# Designing a minibinder for a bacterial nucleotidyltransferase domain

The target is a bacterial polymerase beta nucleotidyltransferase domain-containing protein.

Target sequence: MIENARNALIVAGVVRHYPSVEGIYLFGSSQTESEWPDSDVDIAVLLPHDAAKRERRIQISECRHDLEKALGKGIDLVNLRLVSTVFQFQVVTTGRAIHIGDERAVDAFEMLTLSLYQRLNEERSGILREFYRTGKAYSV

Starting binder: QDEQEEIRIVLEKLIRLIKRMQRRAGDGDEDLIIAIELARNFVRYIFNNKNVDDLDDEVKPLLRELYDYVVDYYRRRRQ

Modelled complex:
């Protein structure tokens, strides 16, 4: 199955089950056309906040089942709002968006994800500890 | 994997998001204001925590591009 046809099946299946989906990402090994034929397809869906909270078990959903049948491959379906910040960062930065249902919502999510990840890096780098020790502060 | 590749990817993503937001809604957009502040903070993070001279050749131009976007944005907003 060629990549464009596969992506069209994924988008159609997700949109049928989640008409309000804001974005759909491929991540992990499923990003490449040279992938081993029996590899799982890793799909992350960005749902509106209230829909994401309601979909607590997307991994065993009817959407996952239907996609598995349509693609003839194992499906790893992820509710992107409900996973860790590190996982969200990996999907946003190393994955590929194959569908944008709401560009503003996707942009806001990606900006929030980058912001939270940057804060974690600053806390781990000890910037605050050095600031308190030397009294130096840099502003724009 | 390595820190340089992560920095490169983040710089590219920030530049792309800022350009899209500016095209969509212009300089007064709340989302763009937030994105520019994040970009400024990321640029400052790099300057405060990395040796800029040691950044890969693919990273330095992106850092310059993002820095220039941030500076130009604030200059336009003062006018």
């Amino acid at each position: 199955m060629i990549e464009n046809a596969r992506n069209a099946l994924i988008v159609a299946g997700v949109v049928r089950h989640y008409p309000s989906v804001e974005g759909i990402y491929l991540f992990g090994s499923s990003q490449t056309e040279s992938e081993w034929p029996d590899s799982d397809v890793d799909i992350a869906v960005l749902l509106p906040h209230d829909a994401a909270k309601r979909e607590r078990r997307i991994q065993i959903s009817e959407c996952r089942h239907d996609l598995e049948k349509a693609l003839g491959k194992g499906i790893d379906l992820v509710n992107l709002r409900l996973v860790s910040t590190v996982f969200q960062f990996q999907v946003v930065t190393t994955g590929r968006a194959i569908h944008i249902g709401d560009e503003r919502a996707v942009d806001a999510f990606e900006m929030l994800t980058l912001s939270l990840y940057q804060r974690l890096n600053e806390e781990r780098s000890g910037i605050l500890r050095e600031f308190y020790r030397t009294g130096k502060a840099y502003s724009v | 994997q390595d820190e340089q590749e992560e920095i490169r990817i983040v710089l590219e993503k920030l530049i792309r998001l800022i350009k899209r937001m500016q095209r969509r809604a212009g300089d007064g957009d709340e989302d763009l204001i937030i994105a520019i502040e994040l970009a400024r903070n990321f640029v400052r993070y790099i300057f405060n925590n990395k040796n800029v001279d040691d950044l890969d050749d693919e990273v330095k131009p992106l850092l310059r591009e993002l820095y220039d976007y941030v500076v130009d944005y604030y200059r336009r907003r003062r006018q």

Every structure here, and every gain, loss or tie in binding, is a computational estimate rather than a measurement.

## 1. K13E

In the binder's first helix, K13 forms a salt bridge with target E110, rests against V92 and hydrogen-bonds to its backbone. Is K13E predicted to bind worse than the starting design, our running best for now?

Yes, far worse. The variant has no reliable bound pose. Reversing the charge probably turns attraction to E110 into repulsion.

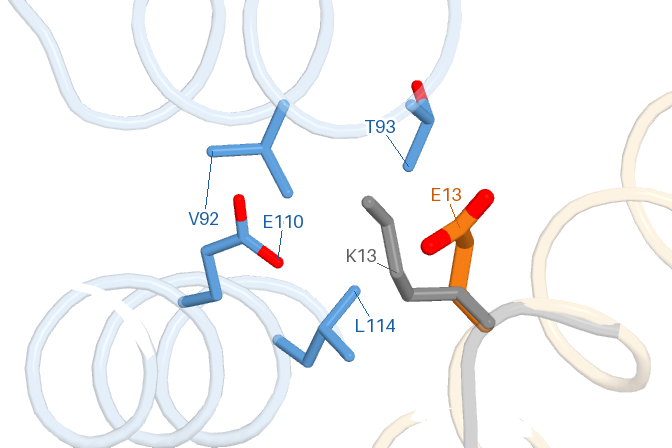
K13E, laid onto the starting design's pose near target V92 and E110, with the old side chain gray, the new one orange and target residues blue. Throughout, dashed lines are the polar contacts of just the one model drawn; a bond that most other predictions lack is treated as absent in the text.

## 2. K13Y

Tyrosine now replaces the same lysine beside target V92 and E110. Should we expect K13Y to bind worse than the running best?

Yes, much worse, and the model cannot place it with confidence. Tyrosine is uncharged, so avoiding repulsion seems insufficient: the site appears to need the lysine's charge or slender shape.

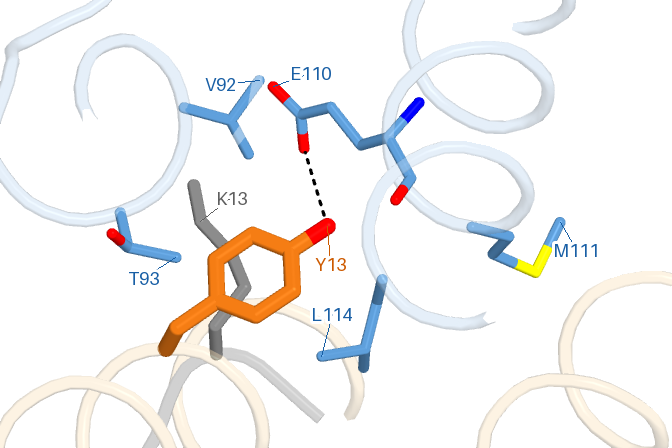
K13Y beside target V92, E110 and L114.

## 3. F42Y

F42, in the binder's second helix, lies against target Q118. Would you class F42Y as enhancing, reducing or neutral for predicted affinity?

It is enhancing, and the variant becomes the running best. Y42 still lies against Q118. Its hydroxyl may suit this polar neighborhood, but no new contact explains the gain.

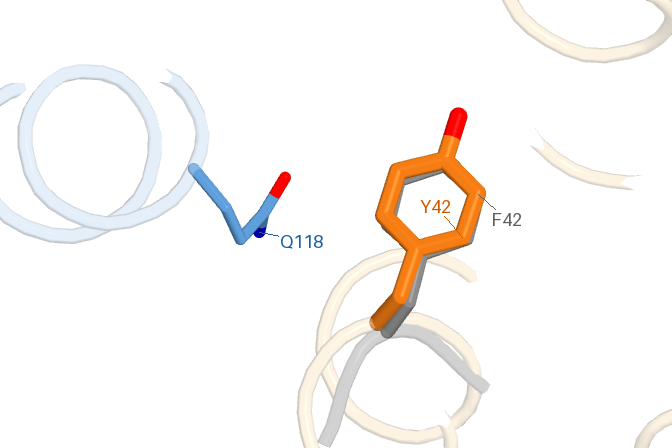
F42Y beside target Q118.

## 4. K13L

In the running best, K13 lies along target V92 and L114 and pairs with E110. Is K13L predicted to bind worse?

Yes, by a wide margin, with no dependable pose. Leucine could suit the hydrophobic neighbors but offers E110 nothing, which again points to the salt bridge.

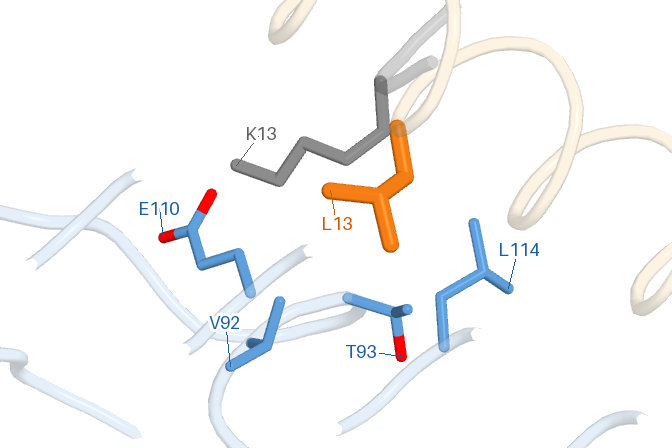
K13L among target V92, E110 and L114.

## 5. L17N, D31Y and Y45H

Binder L17, in the first helix, touches target D107 and M111. In the second helix, D31 pairs with target R104, and Y45 meets Q118 and N121. Should swapping in L17N, D31Y and Y45H weaken predicted binding?

Yes, greatly, and no convincing complex emerges. The swaps remove a hydrophobic side chain and a salt bridge and shrink a ring, so any of them could be responsible.

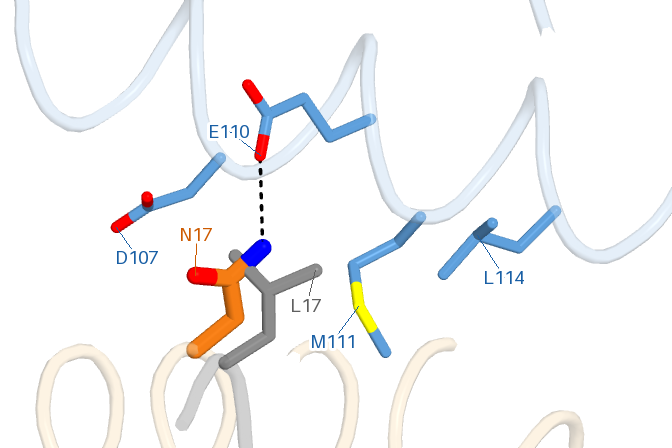
L17N near target D107 and M111.

## 6. R20H

R20, in the binder's first helix, makes salt bridges with target E103 and D107. Does R20H raise, lower or preserve predicted affinity?

It lowers it sharply, leaving the pose uncertain. Histidine is shorter and mostly uncharged, so it probably cannot serve this acidic patch as arginine does.

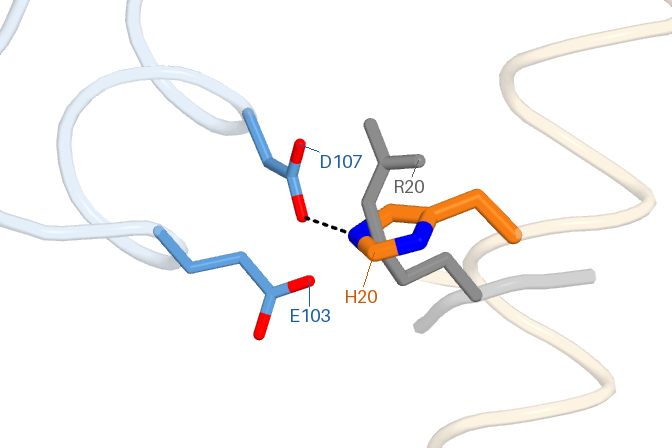
R20H facing target E103 and D107.

## 7. K13Y, Y42T and N49S

Binder K13 pairs with target E110, Y42 rests on Q118, and N49, in the second helix, hydrogen-bonds to R129. Is a variant with K13Y, Y42T and N49S predicted to bind worse than the running best?

Yes, far worse, without a trustworthy pose. K13Y was already damaging alone, so we learn little about the other swaps.

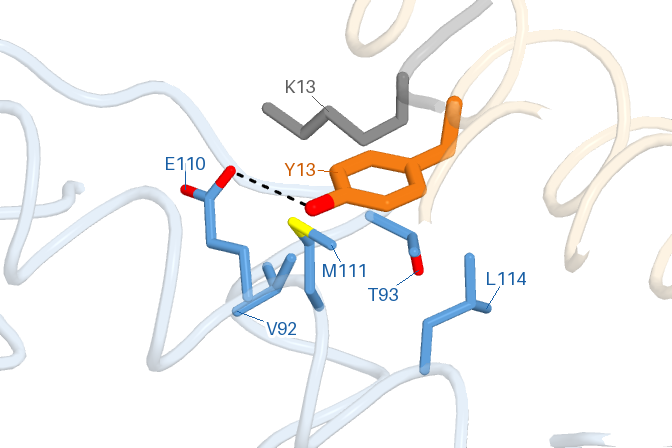
K13Y near target V92, E110 and L114.

## 8. K13M, L14F and R24K

Along the binder's first helix, K13 pairs with target E110, L14 touches M111 and L114, and R24 bridges to E103 and D107. Should we expect weaker binding from K13M, L14F and R24K?

Yes, much weaker, and the model settles on no firm pose. Methionine resembles lysine in shape but lacks its charge. That fits the earlier losses at position 13, although the other swaps may contribute.

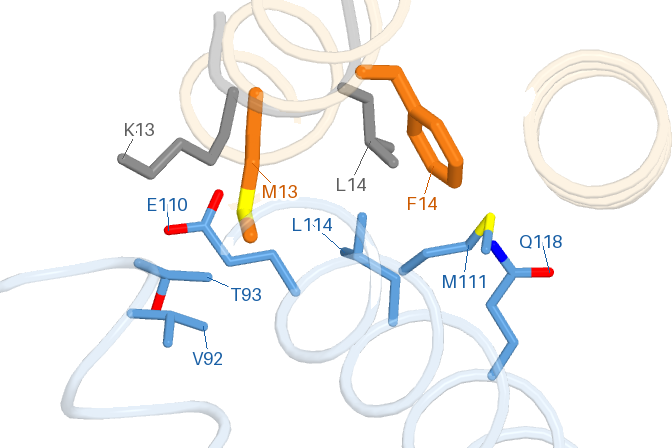
K13M and L14F near target V92, E110, M111 and L114.

## 9. E6R, R20N and R24K

Early in the binder's first helix, E6 lies against target F89 and Y117, while R20 and R24 pair with E103 and D107. How would you classify the predicted effect of E6R, R20N and R24K?

It is strongly affinity-reducing, with no reliable pose. Reversing one charge while replacing both arginines at the acidic patch leaves several plausible causes.

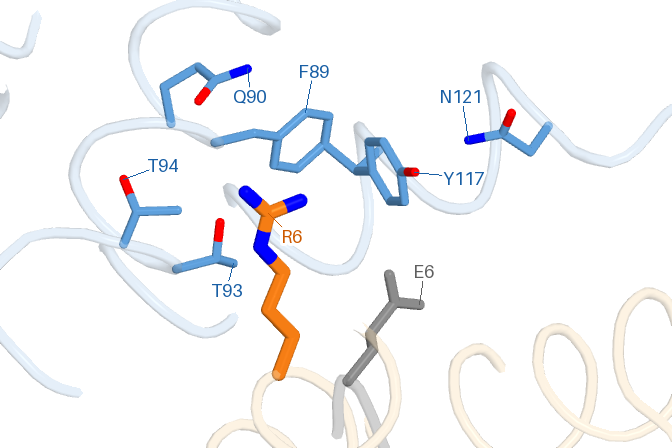
E6R near target F89, Y117 and N121.

## 10. E6Q

This swap keeps the shape of binder E6, beside target F89 and Y117, but removes its charge. Is E6Q predicted to bind worse than the running best?

Yes, far worse. Q6 still touches both rings and even hydrogen-bonds to Y117, while binder A35 loses contact with target M111, and binder Y45 with target Q118. The local contacts do not explain the drop, though it suggests that the negative charge matters.

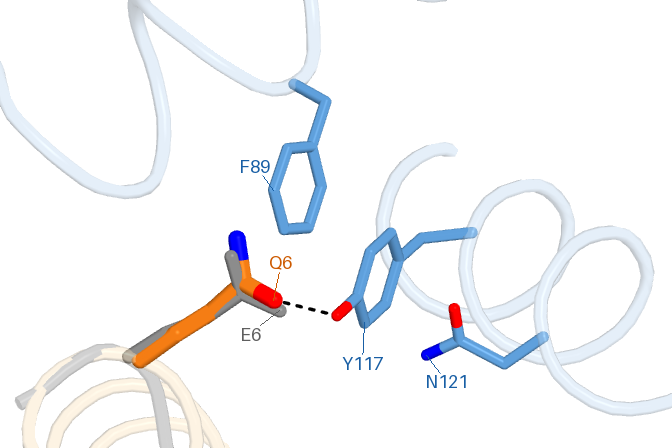
E6Q beside target F89 and Y117.

## 11. E6A

Here a methyl group replaces the glutamate side chain lying against target F89 and Y117. Should E6A bind worse in the model?

Yes, much worse, and its placement is uncertain. Alanine gives up both the charge and most of the surface that met the rings, and both probably count.

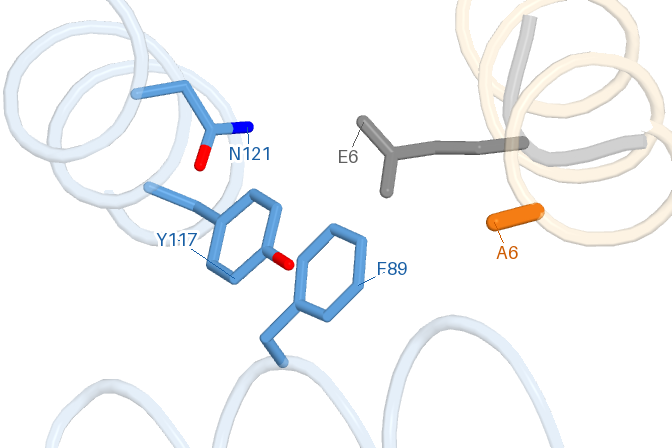
E6A beside target F89 and Y117.

## 12. E6R, L14F and Y42K

Binder E6 touches target F89 and Y117, L14 touches M111 and L114, and Y42 touches Q118. Are E6R, L14F and Y42K together enhancing, reducing or neutral for predicted affinity?

They are strongly reducing. Each new residue keeps those partners, but binder L38 loses target L114, and binder Y45 loses target Q118 and N121. The second helix may sit less snugly, though no single swap can be blamed.

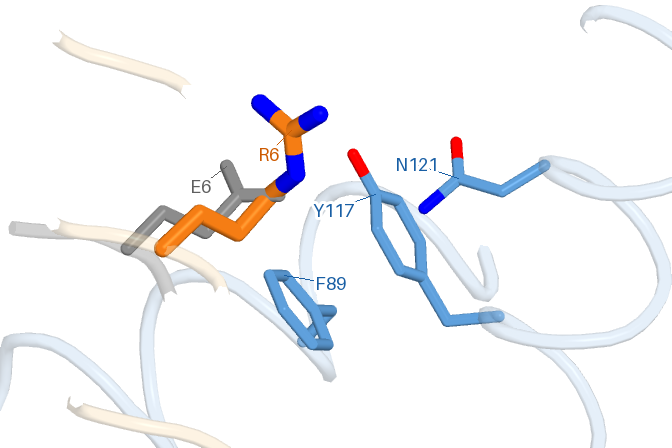
E6R near target F89 and Y117.

## 13. I9L

I9, in the binder's first helix, rests on target T93. Is I9L predicted to bind worse than the running best?

No, far better, and it becomes the running best, carrying F42Y with it. L9 reaches both T93 and T94. Binder L17 now touches target E110, and binder R20 gains a salt bridge to it, although binder A35 and Y45 lose target M111 and N121 respectively. Leucine branches farther from the backbone than isoleucine, which may let the helix seat more closely.

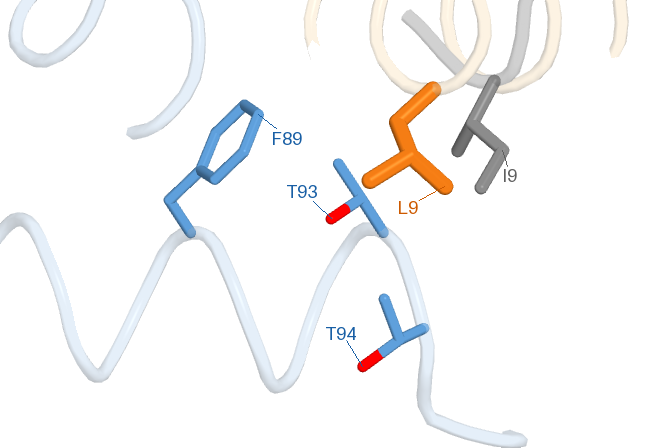
I9L beside target T93 and T94.

## 14. V10R, K13L and M21F

In the binder's first helix, V10 touches target F89, K13 pairs with E110, and M21 lies on D107 and M111. Should V10R, K13L and M21F lower predicted affinity?

Yes, steeply, and no credible pose remains. K13L alone caused a large drop earlier and could account for this one, so the bulkier residues at 10 and 21 cannot be judged.

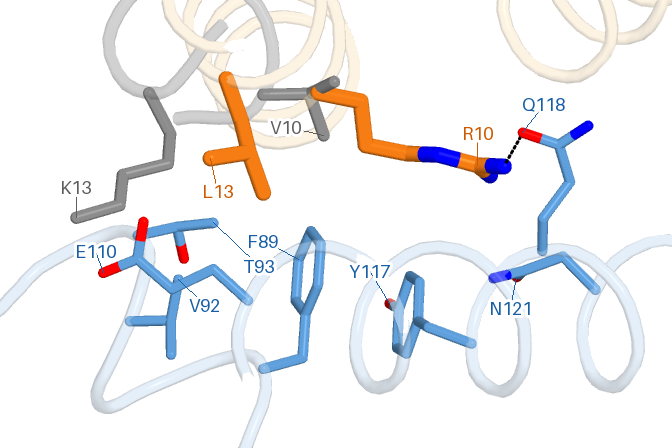
K13L and V10R near target F89, V92 and E110.

## 15. M21I, E30P and A35V

Binder M21 lies on target D107 and M111. In the second helix, E30 has no lasting target contact and A35 only grazes M111. Do M21I, E30P and A35V enhance, reduce or preserve predicted affinity?

They enhance it, and all three join the running best. I21 keeps its partners, V35 now presses on M111 and P30 stays clear of the target, while binder K13 loses its hydrogen bond to the target's V92 backbone. Fuller packing around M111 may help, as may proline at the start of a helix, but neither is tested separately.

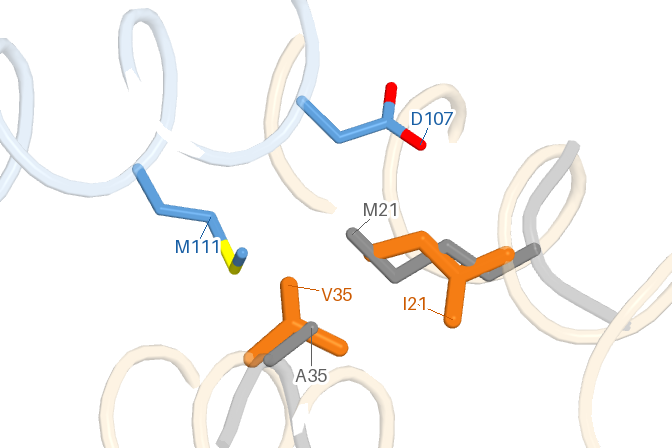
M21I and A35V around target D107 and M111.

## 16. R24Y

Binder R24 forms salt bridges with target E103 and D107 but also lies against the like-charged R104. Is R24Y predicted to bind worse than the running best?

No, about the same, so the running best stays. Y24 touches all three residues and hydrogen-bonds to D107. Binder R23 picks up a salt bridge with target E103, and binder K13 regains its backbone hydrogen bond. These contacts, plus relief from R104's repulsion, may offset the lost charge.

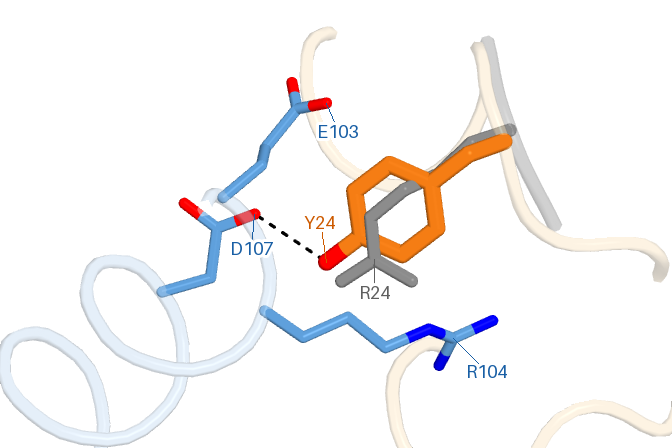
R24Y among target E103, R104 and D107.

## 17. V10T, R24Y and R40A

Binder V10 touches target F89, R24 pairs with E103 and D107, and R40, in the second helix, has no regular target partner. Should we expect V10T, R24Y and R40A to weaken binding?

Yes, the variant is worse, despite some added contacts elsewhere. Y24 again hydrogen-bonds to D107, but T10 only brushes F89. Since R24Y alone was neutral, a polar threonine beside that ring is a plausible cause, though R40A cannot be excluded.

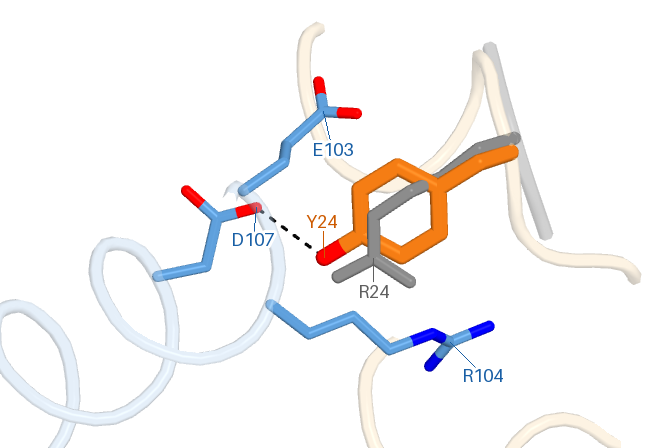
R24Y near target E103, R104 and D107.

## 18. R24K

This swap keeps the positive charge of binder R24, which bridges to target E103 and D107. Is R24K enhancing, reducing or neutral for predicted affinity?

It is strongly reducing. K24 pairs with E103 but no longer reaches D107, while binder I34 loses target M111 and binder Y45 loses target Q118. Arginine and tyrosine both engage D107, so that reach seems more important than charge alone.

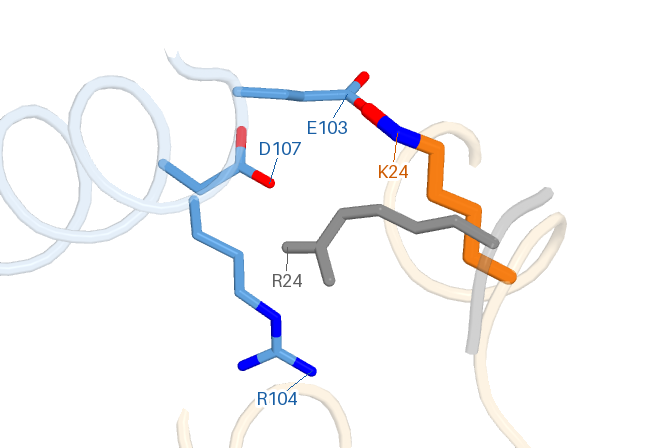
R24K near target E103, R104 and D107.

## What this target wants from a binder

The best design overall is variant 15, which carries I9L, M21I, E30P, A35V and F42Y. It has a confidently modelled interface and is predicted to bind far better than the starting design.

Final binder: QDEQEEIRLVLEKLIRLIKRIQRRAGDGDPDLIIVIELARNYVRYIFNNKNVDDLDDEVKPLLRELYDYVVDYYRRRRQ

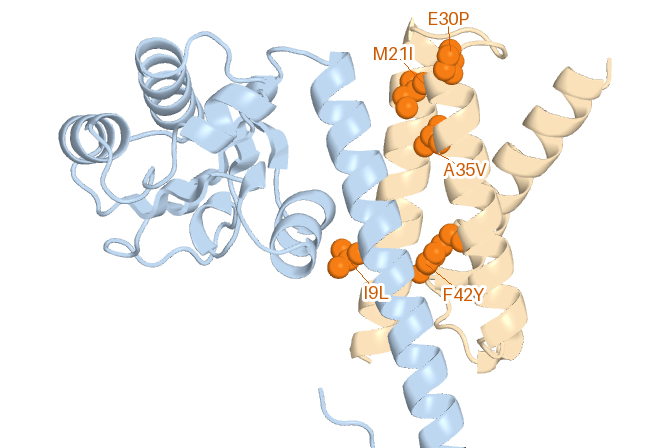
The final complex, with the target pale blue, the binder pale orange and the side chains that differ from the start as orange spheres.

The predictions favor a first helix that meets the target's acidic residues with long, basic side chains: lysine at binder position 13 for E110, and arginine at 20 for D107 and E110. Position 24 appears to need a side chain that reaches target D107, with arginine and tyrosine doing about equally well. They also favor glutamate at binder position 6, which in the final model lies against target F89 and Y117, hydrogen-bonds to Y117 and N121, and pairs with R124. That salt bridge may explain why glutamine is a poor substitute.

Between these polar anchors, the predictions favor hydrophobic packing, most clearly with leucine at binder position 9 against target T93 and T94. The final binder also places V10 on target F89, L14 on target L114, and L17, I21, I34, V35 and L38 around target M111, though these are not tested singly. At the edges, tyrosine is preferred to phenylalanine at binder position 42 beside target Q118, and binder D29 and D31 pair with target R104.

The predictions argue against removing or reversing the charge at binder positions 6 and 13, against histidine at 20 and against lysine at 24. Even conservative swaps need checking here, since I9L and R24K shift predicted binding greatly in opposite directions.